# Reshaping a minibinder for a WD repeat protein

An arginine projects from a helix of the target, a WD repeat-containing protein from Cylindrospermopsis. It offers a binder both a charged tip for salt bridges and a long hydrocarbon stem for packing. Here a 68-residue minibinder is varied against the surface around it. All structures and binding outcomes below are computed predictions, not measurements.

Target sequence: MNNLENVANDNHDAIRSILRAINFSQGQFSLIFLHCNCVRLHQKIAVKLRSSYCTKIEEINLSPSAMSLYDNISATMVNIQPYAVMVFGLDAVKNLDSILQVSNQIREEFSKKFAFPLFIWIDDQVLRRIIRIAPDLESWGTIIDIDNFLN

Starting binder: MNVAERIAQRYIERGRQPGLTKAEIEEILREGLAELREELRKAKTEREKDEAVDAIVRLRREFIKILQ

In silico complex, binder last:
């Protein structure tokens, strides 16, 4: 039995979707919400992406005290132009509504400043707040349902 | 049932029909989300907005189950 192939198939579709978005968005901004309610699954996907020599994804882990999505992403760009950025921890920030409100208000600054795909991990609770508080930001984004690839 | 719940239920029932391909189920979800997002845009009260958001989240969750 090919246990390795079965595990690869479960993660392969999610990883393929992420890698495809990176390849098609090179040199331009795109916003992708990775919808997943399973904490361990997004860790597994992150590990697999880091081991890929074809992609250089900059990972941002928001602290609970984070105040700005834009500022945290901008800070990573001081010395490098990443192929992609992947944001973790939005579900654990203390000031989610404020972060979303500001991000929605300044959404055009994302496309002016960033020339790479931006992936943001979200769960149902973050998704509810995005739909309600940041509808303009949400309309710019594509949602990939990671739970569809694994149970 | 409120309007948003009825919309979500209609699309969930469509997505549960036997014989649908994965692509057809995904298209039904896309249509349902578009209609519910329009309901959210039209909503005038905080209650109506909450109902539309709840329906959107429910629709996505049920389609995850359908696609498993």
């Amino acid at each position: 039995m090919n246990n390795l192939e079965n595990v690869a198939n479960d993660n392969h579709d999610a990883i393929r979707s992420i890698l495809r978005a990176i390849n098609f968005s090179q040199g331009q901004f795109s916003l992708i919400f990775l919808h997943c309610n399973c904490v361990r699954l997004h860790q597994k996907i992150a590990v697999k992406l880091r081991s890929s020599y074809c992609t250089k994804i900059e990972e941002i882990n928001l602290s609970p005290s984070a105040m700005s999505l834009y500022d945290n992403i901008s800070a990573t760009m001081v010395n490098i132009q990443p192929y992609a950025v992947m944001v973790f921890g939005l579900d654990a920030v203390k000031n989610l509504d404020s972060i979303l409100q500001v991000s929605n208000q300044i959404r055009e600054e994302f496309s002016k400043k960033f020339a790479f795909p931006l992936f943001i991990w979200i769960d149902d609770q973050v998704l509810r707040r995005i739909i309600r508080i940041a509808p303009d930001l949400e309309s710019w984004g594509t949602i990939i349902d990671i739970d569809n690839f694994l149970n | 049932m409120n309007v948003a719940e009825r919309i979500a239920q209609r699309y969930i029932e469509r997505g549960r029909q036997p014989g649908l391909t994965k692509a057809e189920i995904e298209e039904i979800l896309r249509e349902g989300l578009a209609e519910l997002r329009e309901e959210l845009r039209k909503a005038k009260t905080e209650r109506e907005k909450d109902e539309a958001v709840d329906a959107i989240v429910r629709l996505r969750r049920e389609f995850i189950k359908i696609l498993q």

That arginine is target R132. At the start, E46 and D50 on the binder's third helix form salt bridges with it, and K49 lies against it. Along the same helix, V53 and I56 cover target I131, D54 pairs with target R128, and R60 and R61 pair with target D145 and D124, respectively. From helix 2, R37 reaches target E138.

Each trial alters the running best, initially the starting binder. Residues belong to the binder unless marked as the target's.

## Trial 1: V53M, D54E, I64V

Together, V53M, D54E and I64V are computed to be strongly unfavorable and are discarded. Beforehand, V53 nestles among target R128, I131 and R132, D54 pairs with target R128, and I64 rests on target N148. The variant cannot be placed reliably. Longer side chains at 53 and 54 may crowd helix 3 off the surface, but no swap is isolated.

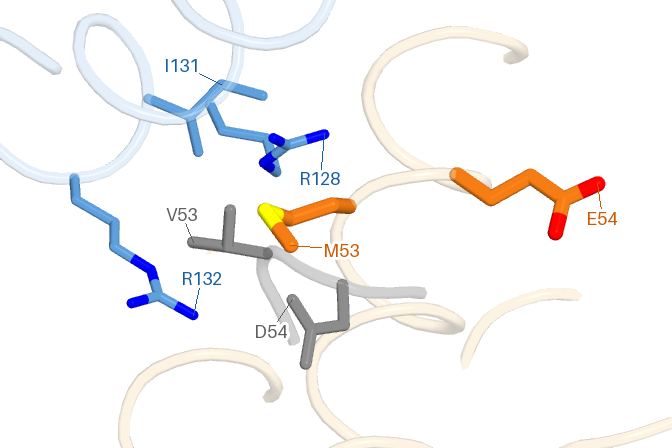
V53M and D54E near target R128, I131 and R132, with old side chains gray, new ones orange and target residues blue. The close-ups each come from a single predicted structure, whose polar contacts are dashed; the text counts only contacts that most of the models share.

## Trial 2: V57Q

V57Q is predicted to diminish binding, so valine stays. This helix 3 valine lies against target R128. Glutamine keeps that packing and adds hydrogen bonds to target R128 and the backbone of target D124. Those bonds may not repay the cost of taking an amide out of water.

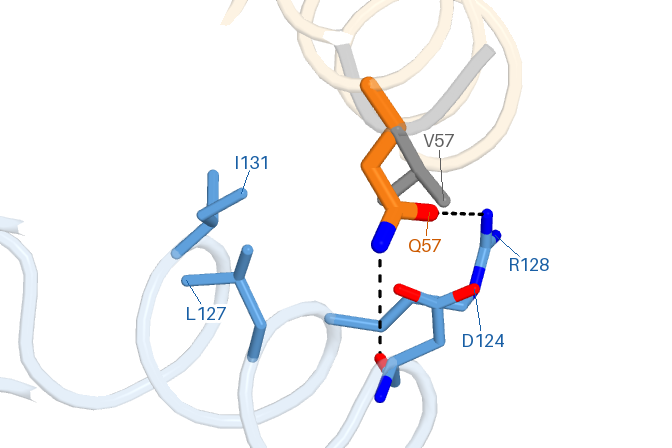
V57Q with target D124, L127, R128 and I131.

## Trial 3: R61K

R61K is computed to be about neutral and is not adopted. Lysine preserves the salt bridge from helix 3 to target D124 and avoids arginine's close approach to the like-charged target R128. However, V57 leaves target R128 and R60 parts from target D145, so relief and loss may cancel.

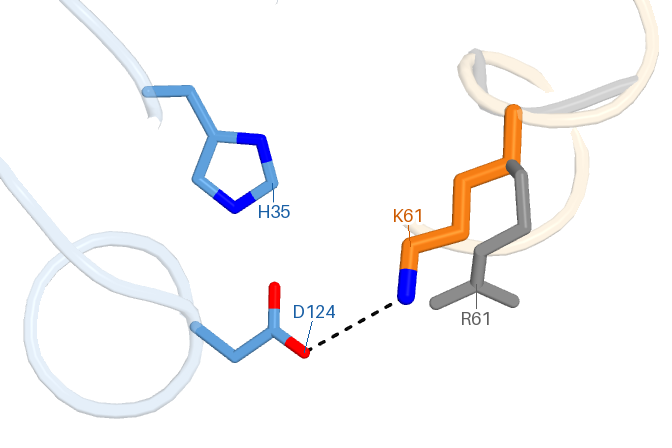
R61K with target H35 and D124, the old binder overlaid on the new pose.

## Trial 4: K49A, I64E, Q68G

The set K49A, I64E and Q68G is inferior by the score and is dropped. A49 still touches target R132, but E64 only grazes target I143 and N148, and glycine in the terminal loop gives up Q68's hydrogen bond to target N151. The binder shifts, with R60 trading target D145 for target E138. Blame cannot be assigned to one swap.

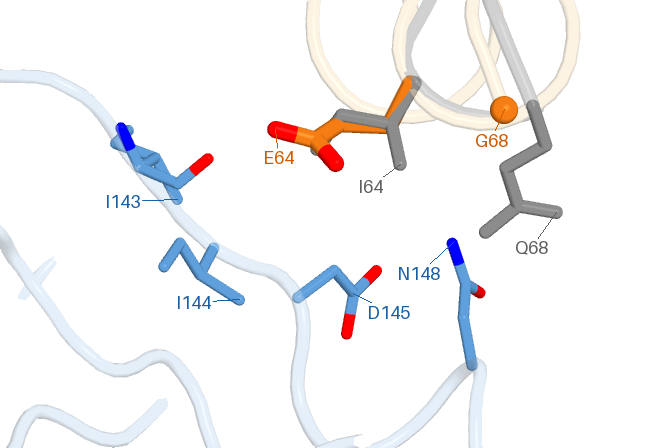
I64E and Q68G with target I143, I144, D145 and N148, the old binder overlaid on the new pose.

## Trial 5: R37Y, L40F, D50E

With R37Y, L40F and D50E, the design is less likely to bind, by the model, and the running best stands. Tyrosine removes the charge that pairs with target E138, phenylalanine enlarges a helix 2 residue skimming target I131, and glutamate lengthens a partner of target R132. Any could be responsible, and no dependable pose emerges.

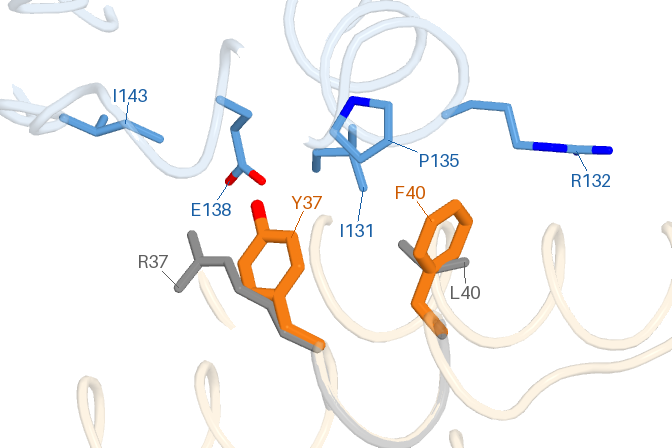
R37Y and L40F overlaid on the earlier pose, with target I131, R132, P135, E138 and I143.

## Trial 6: R47E

R47E is expected to make little difference and is left out. Neither side chain at this helix 3 position holds a contact with the target, which probably explains why reversing the charge is tolerated.

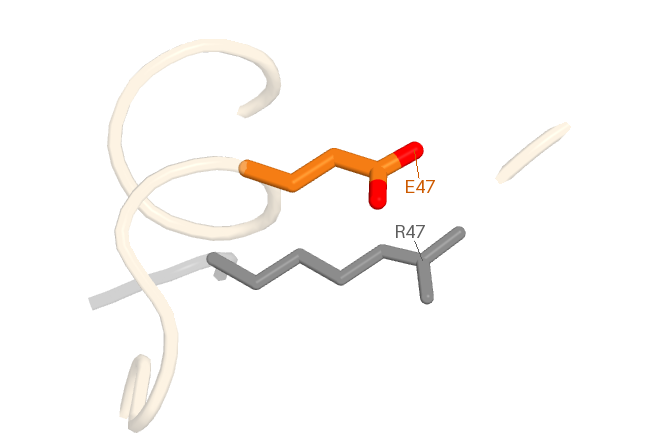
R47E, with no target residue near enough to draw.

## Trial 7: I64L

I64L is predicted to boost binding and enters the running best. Near the end of helix 3, isoleucine rests on target N148, whereas leucine also reaches target D145. The residues are equal in size, so moving the branch outward probably improves the fit. Leucine also tends to favor helices.

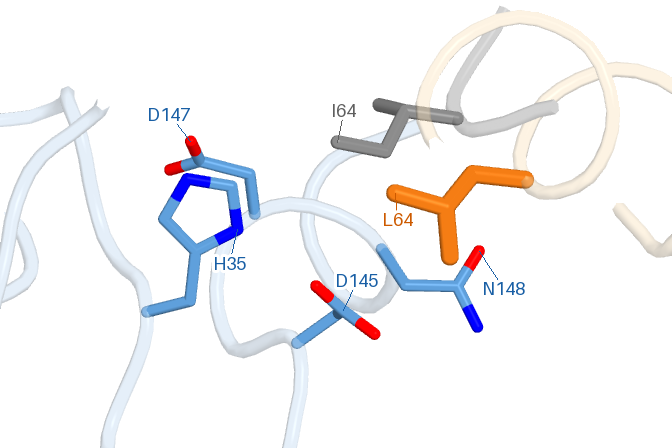
I64L with target H35, D145, D147 and N148.

## Trial 8: E46Q

E46Q is expected to hurt greatly and is rejected. Glutamate, early in helix 3, forms a salt bridge with target R132. Glutamine has nearly the same shape without the charge, and the binder no longer settles into a trustworthy pose. This lone swap suggests that the negative charge anchors the helix.

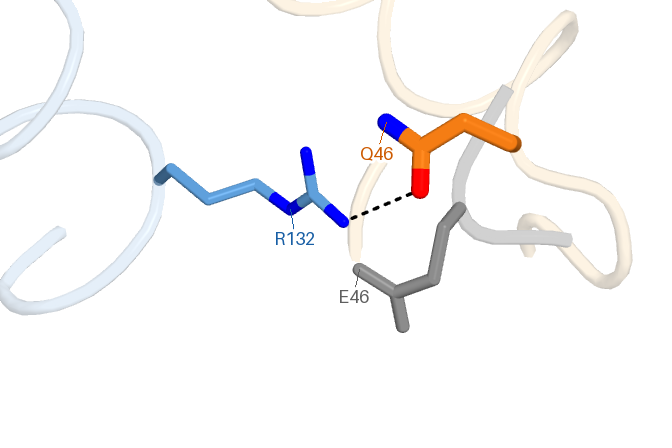
E46Q with target R132.

## Trial 9: L40A

L40A is computed to be unfavorable, and leucine is retained. In the running best, L40 reaches from helix 2 to pack against target I131, while alanine falls short of the target. New V57 contacts with target D124 and L127 apparently do not replace that hydrophobic cover.

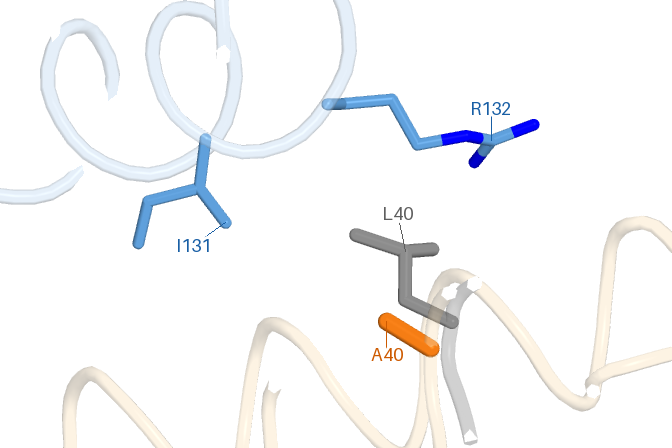
L40A with target I131 and R132.

## Trial 10: L64Y

By the score, L64Y is inferior, so L64 remains. Leucine sits against target D145 and N148, but tyrosine merely brushes target I143 and D145. Elsewhere, V57 leaves target R128, and R60 switches from target D145 to target E138. The large ring probably fits this spot poorly.

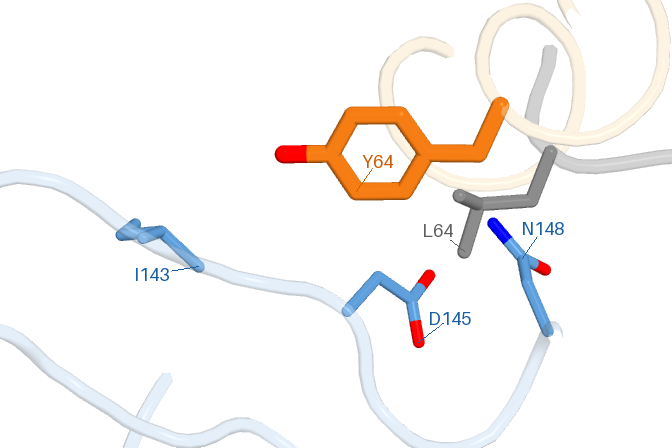
L64Y with target I143, D145 and N148.

## Trial 11: L64H

L64H leaves predicted binding about unchanged and is not carried forward. Histidine keeps the packing on target D145 and exchanges target N148 for target D147, with which it also forms a hydrogen bond. Close contact around target D145 seems to matter more here than hydrophobicity.

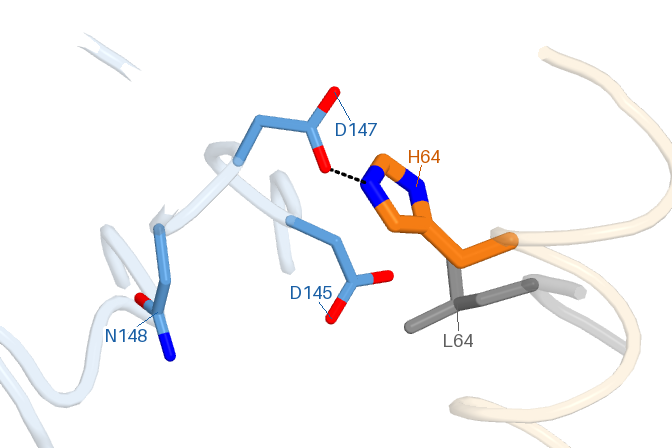
L64H with target D145, D147 and N148.

## Trial 12: K49Y, V53E, L64I

Combining K49Y, V53E and L64I is predicted to diminish binding sharply, and none is kept. No reliable pose remains. L64I undoes an earlier gain, but isoleucine supports a pose in the starting binder, so the other swaps are suspect. Tyrosine may crowd target R132, or glutamate may bury a charge where valine packs against target R128 and R132.

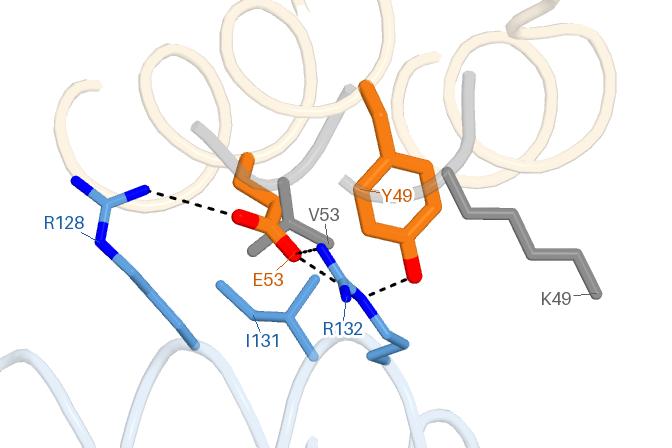
V53E and K49Y with target R128, I131 and R132.

## Trial 13: Q17R, A43G, E46D

Q17R, A43G and E46D are together expected to help, and all join the running best. Loop positions 17 and 43 make no lasting target contact before or after. D46 preserves the salt bridge to target R132, while K49's positive charge no longer sits close to that arginine. Less repulsion may contribute, though the loop swaps cannot be excluded.

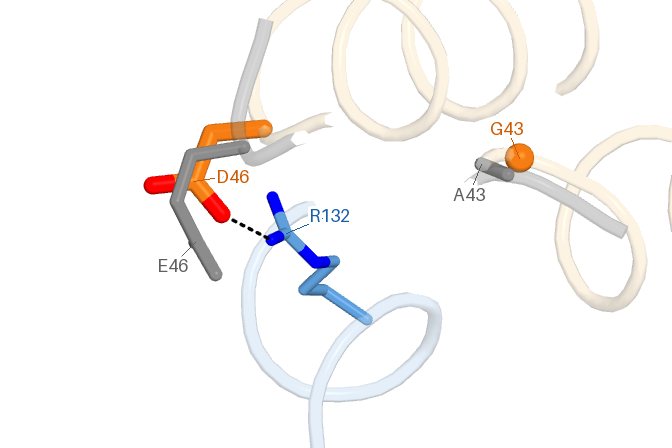
E46D and A43G with target R132.

## Trial 14: I56M

I56M is roughly level by the score, so isoleucine stays. Both residues pack from helix 3 against target I131. With methionine, L40 loses touch with target I131 while V57 gains target D124 and L127, suggesting that packing is redistributed without net benefit.

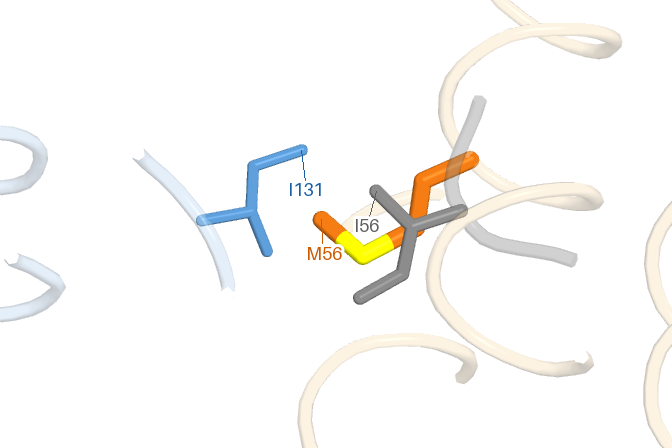
I56M with target I131.

## Trial 15: R60Y, K65S, Q68S

The swaps R60Y, K65S and Q68S are computed to be strongly favorable and form the new running best. Y60 gives up arginine's salt bridge to target D145, keeps the packing on target I143, and both packs against and hydrogen-bonds to target E138. Position 65 stays off the interface, and S68 loses a glancing contact with target N148.

The binder also shifts, bringing R37 onto target S139, L40 onto target R132 and R61 onto target F149. Tyrosine, with a ring for packing and a hydroxyl for the carboxylate, is a plausible contributor, but it is not tested alone.

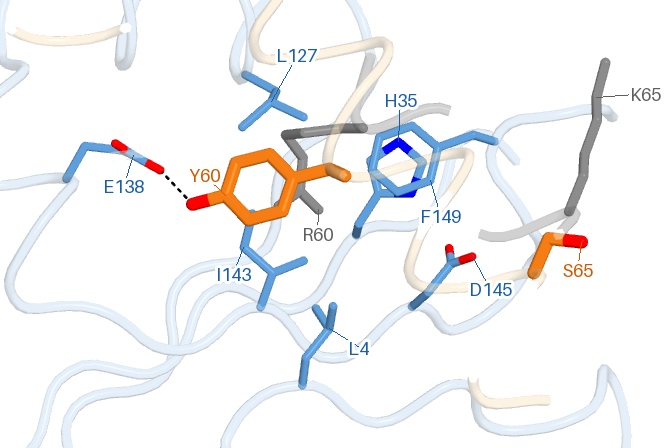
R60Y and K65S with target L4, H35, L127, E138, I143, D145 and F149.

## Trial 16: E26L, L40W, V57D

E26L, L40W and V57D make the design far less likely to bind, by the model, and are discarded. The variant has no credible pose. E26, on helix 2, lies off the interface. Tryptophan may overfill leucine's niche among target I131, R132 and P135, while aspartate, a poor helix former, replaces nonpolar packing on target R128. Their effects cannot be separated.

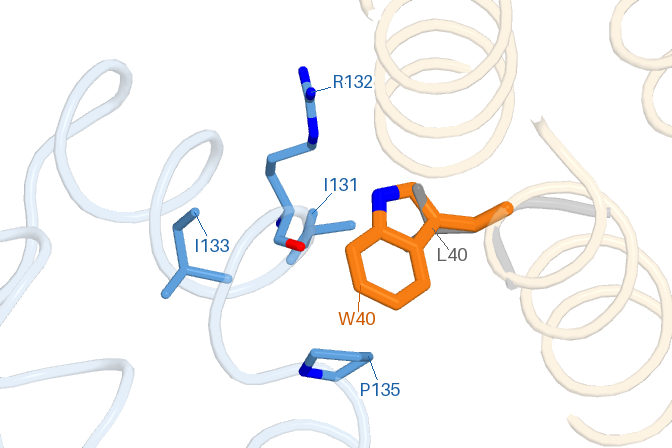
L40W overlaid on the earlier pose, with target I131, R132, I133 and P135.

## The final design: Q17R, A43G, E46D, R60Y, I64L, K65S, Q68S

The overall best is the design from trial 15. It is far superior to the start by the score, and its interface is predicted with confidence.

Final binder: MNVAERIAQRYIERGRRPGLTKAEIEEILREGLAELREELRKGKTDREKDEAVDAIVRLYREFLSILS

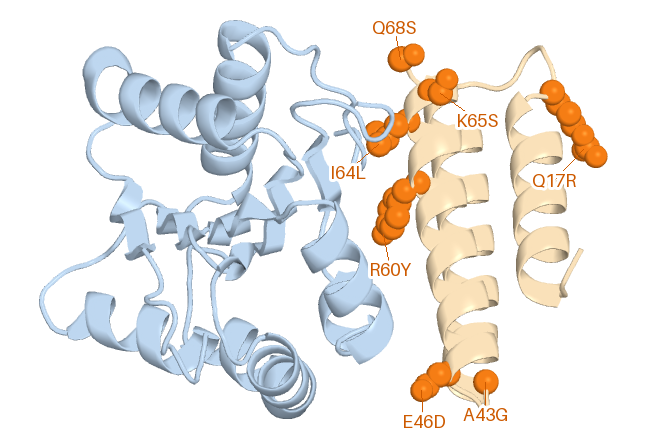
The final complex, with the target pale blue, the binder pale orange and side chains that differ from the start as orange spheres.

## What this target wants

The predictions favor acidic side chains facing the target's arginines: D46 and D50 at target R132, and D54 at target R128. The evidence is clearest at 46, where a neutral amide is very costly. Alongside them, medium-sized nonpolar residues at 40, 53, 56 and 57 cover target I131 and the neighboring arginines.

Farther along, the favored design meets target E138 with R37 and Y60, lays R61 against target F149 and L150, and packs L64 against target D145 and F149. Histidine is a comparable option at 64 in the design where it is tried.

The predictions argue against shrinking 40 to alanine, placing glutamine at 57 or enlarging 64 to tyrosine. Less directly, combined swaps warn against aromatic bulk at 40 and acids at 53 or 57, even with target arginines close by.